Side-chain swaps in a nanobody against an archaeal SCP2 domain-containing protein

The target was an SCP2 domain-containing protein from a Candidatus Helarchaeota archaeon.

Target sequence: MKTEIEIIGEMLFATYYSKEKEERDKLTEDWNRTFLITIKEQGTLIVSIIDGEISIKVIEEGEEKPEVDFEMEADVETLTKFTVYSSYGIKDWFKRFGNILRRKVKFKPFRKIRDVIRMARIMGV

Starting nanobody: QVQLQESGGGLVQPGGSLRLSCAASGLTFTFGVYSWYRQAPGKERELVATTGTRSGFIQYADSVKGRFTISRDNAKNTVSLQMNSLKPEDTAVYYCNLRIPEMPPSSQYWGQGTQVTVSS

All structures and binding outcomes here were predicted by a computer model, not measured.

The first variant made the swap R54L in CDR2, where the arginine formed a salt bridge with target E6 and a backbone hydrogen bond to target E10. It was less likely to bind than the starting design, by the model. Leucine kept the backbone bond and reached target K2, but the salt bridge was gone, which suggested that a positive charge suited this acidic stretch of helix.

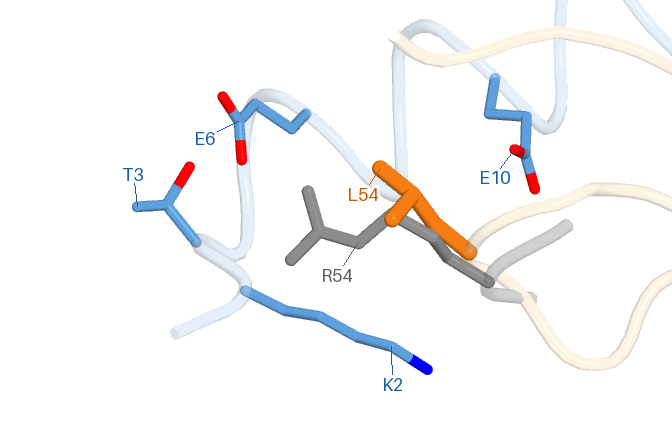
R54L is shown with the old side chain in gray, the new one in orange, and target K2, E6 and E10 in blue. Dashes in these pictures mark polar contacts in a single prediction; some don't hold up in repeat predictions, and the text doesn't count them.

T30L+P101R changed a CDR1 threonine lying against target E6 and a CDR3 proline resting on target F13 and I56. The pair was predicted to be very harmful. The model could no longer place the nanobody reliably. A long, charged arginine may have fitted poorly on that hydrophobic patch, but neither swap was tried alone.

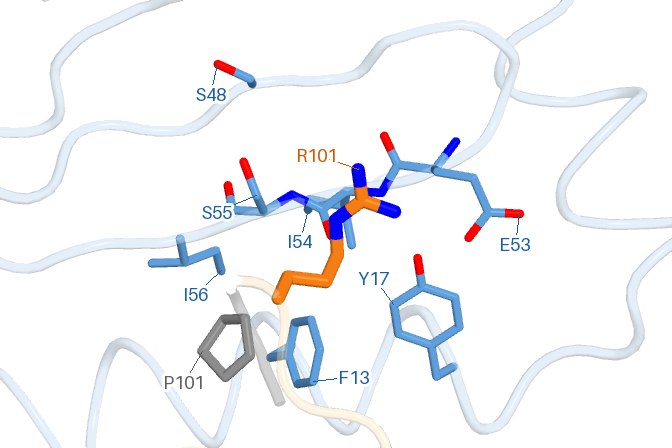
P101R is overlaid on the parent's pose near target F13, Y17 and I56.

S55D+R99S altered two loops. Binder S55 hydrogen-bonded to target E10 and touched target M11, while binder R99 lay on target F13 and Y17 and paired with target E53. By the model, this variant was far less likely to bind, and no dependable pose emerged. Repulsion between the aspartate and target E10 was one plausible cause, and lost packing on the aromatic rings was another.

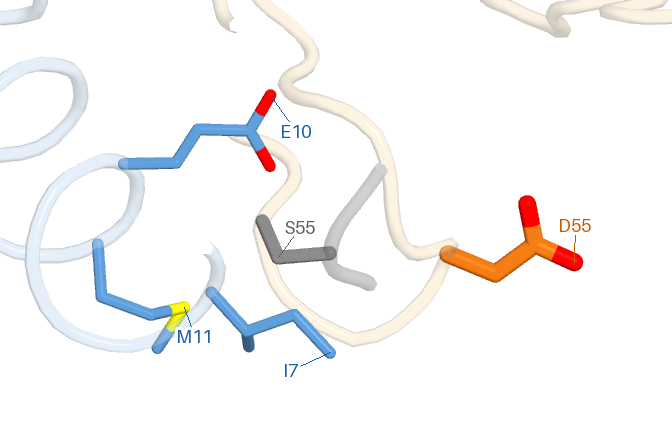
Binder S55D is set on the parent's pose beside target I7, E10 and M11.

F57S replaced a CDR2 ring that covered target A14, T15 and S18. This swap alone was predicted to be severely harmful. The binding geometry became uncertain, probably because a small polar serine could not replace the ring's broad contact with the helix.

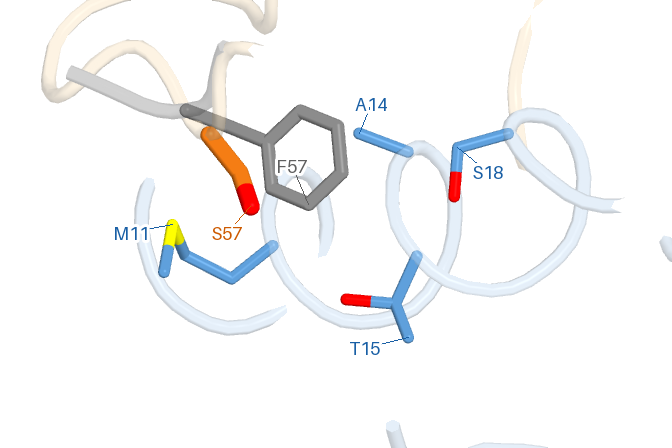
F57S is superimposed on the parent's pose with target A14, T15 and S18.

R54K+R99Q exchanged the two arginines that formed salt bridges with target E6 and E53, respectively. The model rated binding far less likely and gave no trustworthy pose. Since lysine preserved the charge at binder position 54, suspicion fell more on the loss of R99, though the effects could not be separated. The starting design remained the parent.

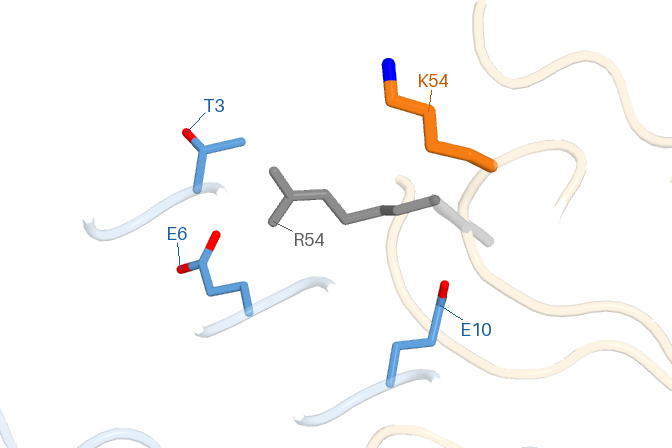
R54K is placed on the parent's pose near target T3, E6 and E10.

P105V changed a CDR3 proline that had no consistent contact with the target. It was predicted to be helpful, and the variant became the parent. V105 made a backbone hydrogen bond to target S55, and binder M103 settled onto target I46, S48 and S55. Unlike proline, valine has a backbone NH to donate, which probably helped the loop lie along the target's strand. The salt bridge from binder R99 to target E53 disappeared, so it seemed dispensable.

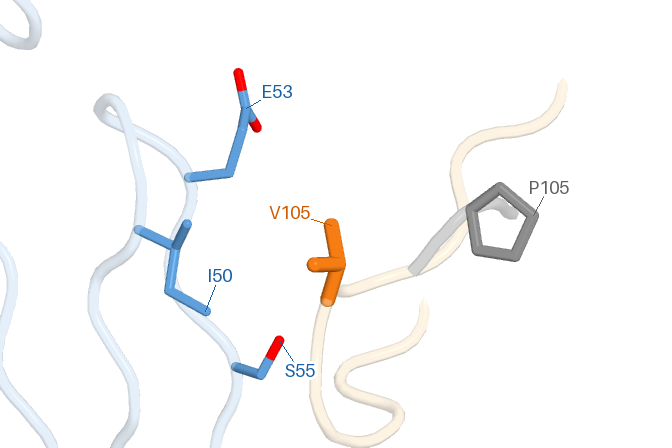
P105V is shown near target I50, E53 and S55, with the old binder laid onto the new pose.

G52A+E102D altered a CDR2 glycine that grazed target E10 and a CDR3 glutamate whose backbone bonded to target S55. The variant was less likely to bind, by the model. A52 pressed against target E10 and D102 kept the backbone bond, but binder F31 lost target I56 and binder P101 lost target S55. Either swap might have nudged the loops away from the strand.

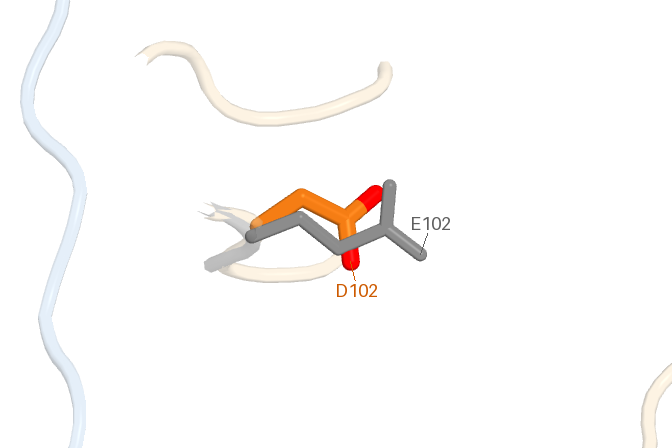
E102D is shown with no target residue near enough to draw.

T50S+R54E changed a threonine touching target S18 and the arginine paired with target E6. The combination was predicted to be harmful. S50 made no lasting contact, and E54 lay against target K2, keeping the backbone bond to target E10 but losing the salt bridge. This echoed R54L in suggesting a preference for positive charge, although reduced packing on target S18 may also have mattered.

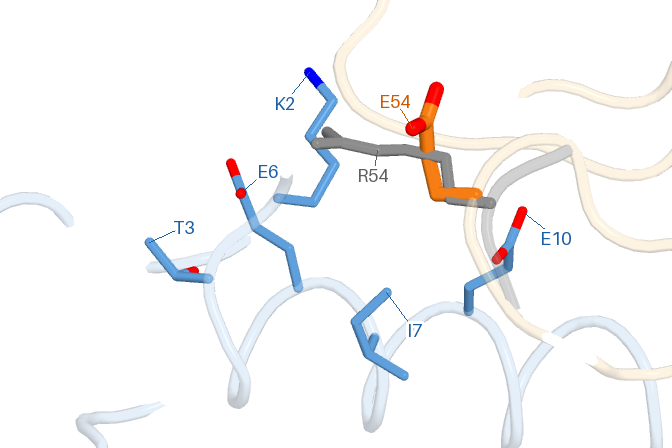
R54E appears with target K2, E6 and E10.

P101S+S106P removed one CDR3 proline and introduced another. P101 had rested on target F13, S55 and I56, while S106 touched target F13 and hydrogen-bonded to target Y17, I54 and S55. By the model, the variant was more likely to bind, and both swaps were carried forward. S101 stayed on target F13 and hydrogen-bonded to the backbone of target I56, and P106 sat against target F13, Y17 and E53. The new bond and the proline's packing may together have outweighed the bonds given up.

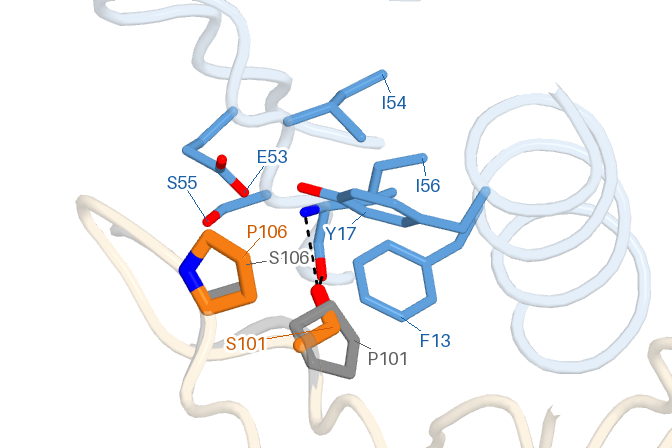
P101S and S106P are drawn among target F13, Y17, E53 and I56.

P104D replaced a CDR3 proline whose backbone bonded to target S48 and S55. The swap was predicted to be highly harmful. Aspartate held no stable contact, and the neighboring binder M103 came away from the same two target residues. The rigid proline had probably shaped the loop so that its backbone could meet the strands.

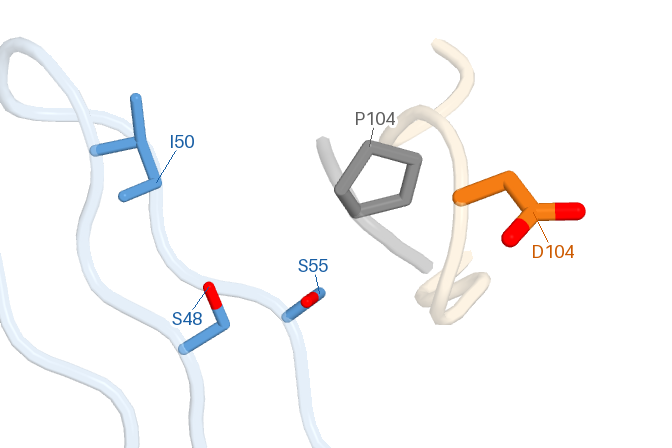
P104D is shown beside target S48, I50 and S55.

T53S+F57G shortened two CDR2 residues, a threonine hydrogen-bonded to target E10 and the phenylalanine on target A14, T15 and S18. Binding was far less likely, by the model, and the nanobody had no well-defined position. Given the result of F57S, losing the ring was the simplest explanation.

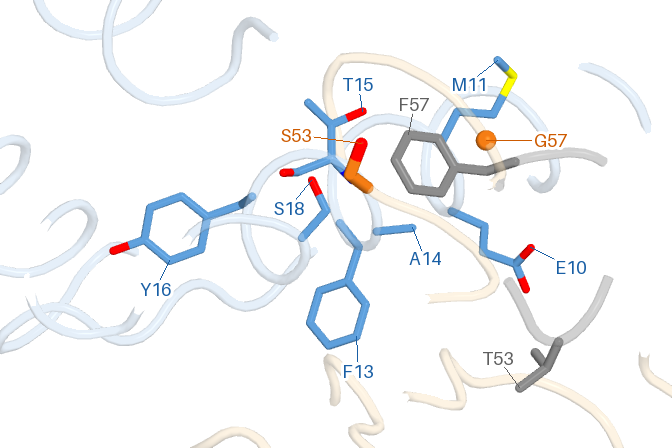
T53S and F57G are overlaid on the parent's pose near target E10, A14, T15 and S18.

S35R+F57Y enlarged a CDR1 serine with no regular target contact and added a hydroxyl to the ring on target A14, T15 and S18. This pair was predicted to be very harmful. There was no reliable pose to interpret. A bulky arginine might have disturbed the nanobody's own loop packing, or the hydroxyl might have fitted poorly against this part of the helix.

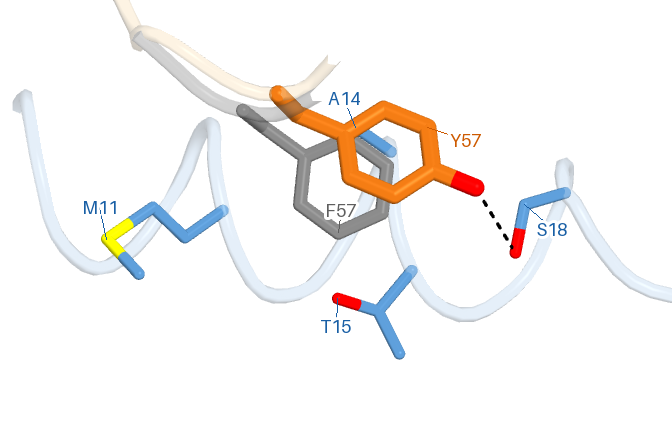
F57Y appears with target M11, A14, T15 and S18.

F31M+S55Y changed a CDR1 ring lying on target G9, E10, F13 and I56, and the CDR2 serine hydrogen-bonded to target E10. The pair was predicted to be helpful and gave the next parent. M31 kept the ring's contacts except target F13. Y55 covered target E6, I7 and E10 while retaining its backbone bond, and binder G56 added another to target E10. Binder F57 moved from target A14 and T15 toward target I7. The gain may have come from this reseating of CDR2, but neither swap could be credited alone.

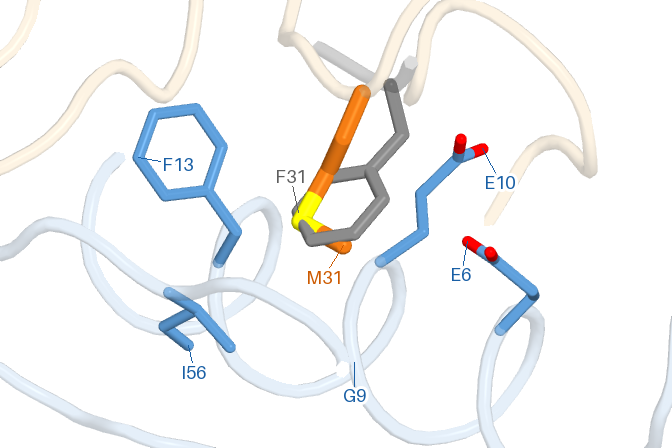
F31M is shown among target G9, E10, F13 and I56.

G32N+M103S altered a CDR1 glycine that brushed target E10 and F13, and the methionine spanning target I46, S48, S55 and K57. The model judged the variant much less likely to bind. Both new residues made only glancing contact, and binder R54 lost its salt bridge to target E6. Serine was probably too short to cover the strands, though replacing a flexible glycine could also have strained CDR1.

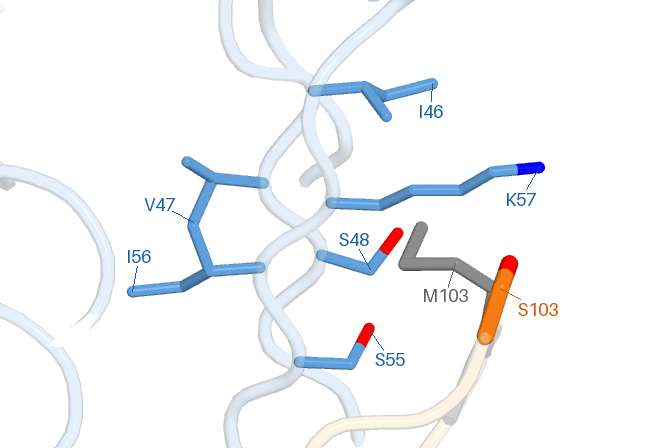
M103S is drawn against target I46, S48, S55 and K57.

F57Y+M103L changed the ring now on target I7, E10 and M11, along with the same strand-covering methionine. It was predicted to be harmless but no improvement, so the parent stayed. Y57 touched target I7 and M11, and L103 reached target I46, S55 and K57, suggesting that similar bulk sufficed at both sites. Tolerance of tyrosine pointed toward S35R as the problem in S35R+F57Y, although the ring had since changed surroundings.

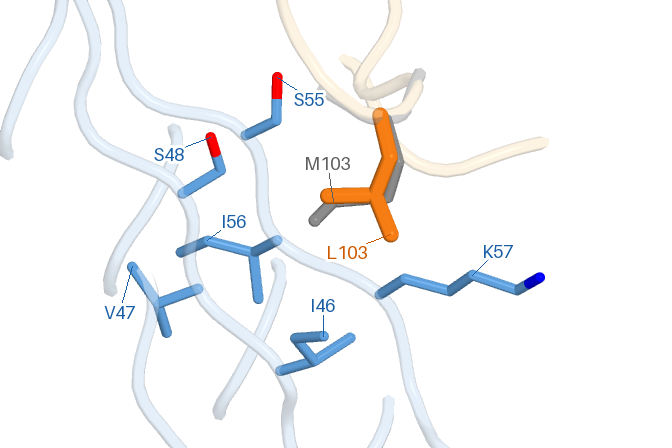
M103L is shown with target I46, S48, S55 and K57.

F29Q+T53R replaced a CDR1 residue with no persistent target contact and a threonine that by now only skimmed target E10. The variant was about as likely to bind as the parent, by the model, and was not kept. Q29 stayed out of the interface and R53 remained marginal, forming no salt bridge despite the nearby acid.

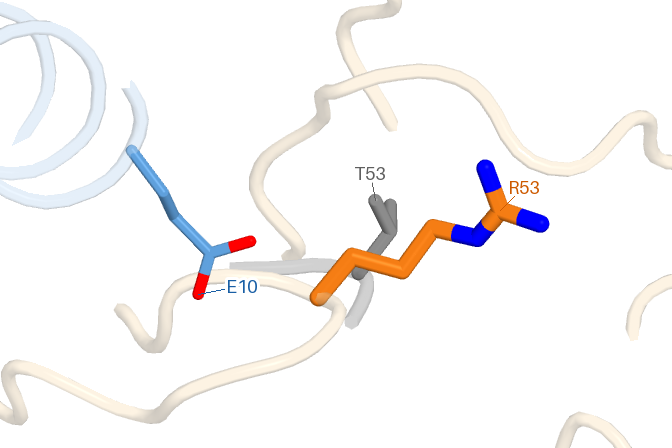
T53R appears next to target E10.

I100M+P106Q changed an isoleucine in light contact with target F13 and the proline seated on target F13, E53 and I54. The swaps were predicted to be harmful. M100 remained peripheral and Q106 gained hydrogen bonds to target E53 and S55, but binder P104 and V105 both lost target I50. The added bonds may not have made up for a looser loop.

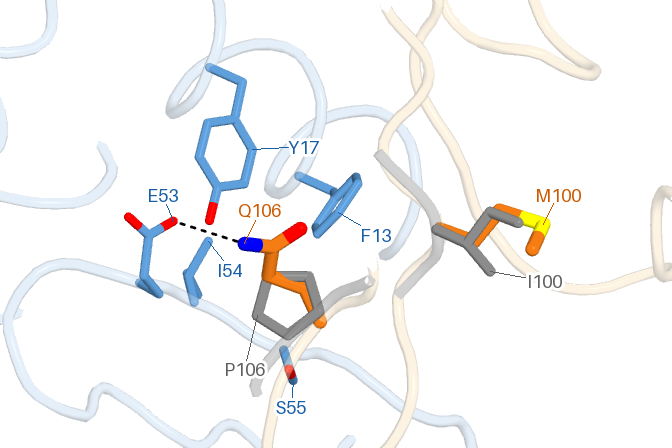
I100M and P106Q are shown near target F13, Y17, E53 and S55.

The best design carried F31M+S55Y+P101S+P105V+S106P and was far more likely to bind than the starting nanobody, by the model, with a confidently predicted interface.

Final nanobody: QVQLQESGGGLVQPGGSLRLSCAASGLTFTMGVYSWYRQAPGKERELVATTGTRYGFIQYADSVKGRFTISRDNAKNTVSLQMNSLKPEDTAVYYCNLRISEMPVPSQYWGQGTQVTVSS

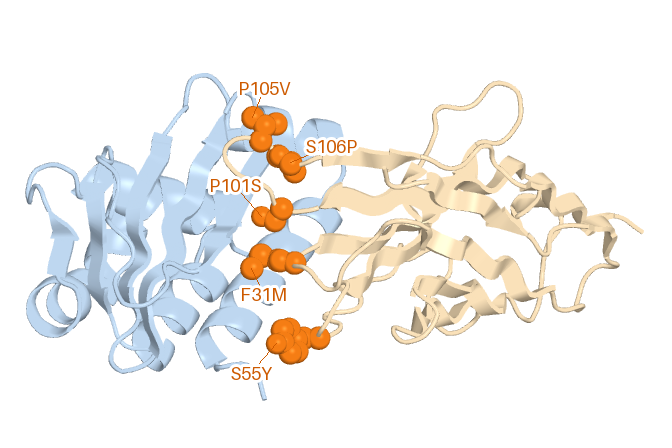
The whole final complex is shown with the target in pale blue, the binder in pale orange, and side chains that differ from the start as orange spheres.

The predictions favored a binder that held the target's helix with CDR1 and CDR2 and its strands with CDR3. On the helix, that meant arginine at binder position 54 facing target E6 and E10, backbone hydrogen bonds to target E10, and an aromatic ring at binder position 57. Binder M31 and Y55 were favored as a pair. Binder R99 lay across target F13 and Y17 and seemed worth keeping, although it was only ever replaced alongside another swap.

Along the strands, the predictions favored backbone hydrogen bonds to target S55, supported in the binder by a large hydrophobic residue at 103, proline at 104, valine in place of proline at 105, and S101 together with P106. They argued against small residues at binder positions 57 and 103, leucine or glutamate at 54, and aspartate at 104. Extra polar contacts brought no predicted benefit when CDR3 lost packing on the strands in exchange.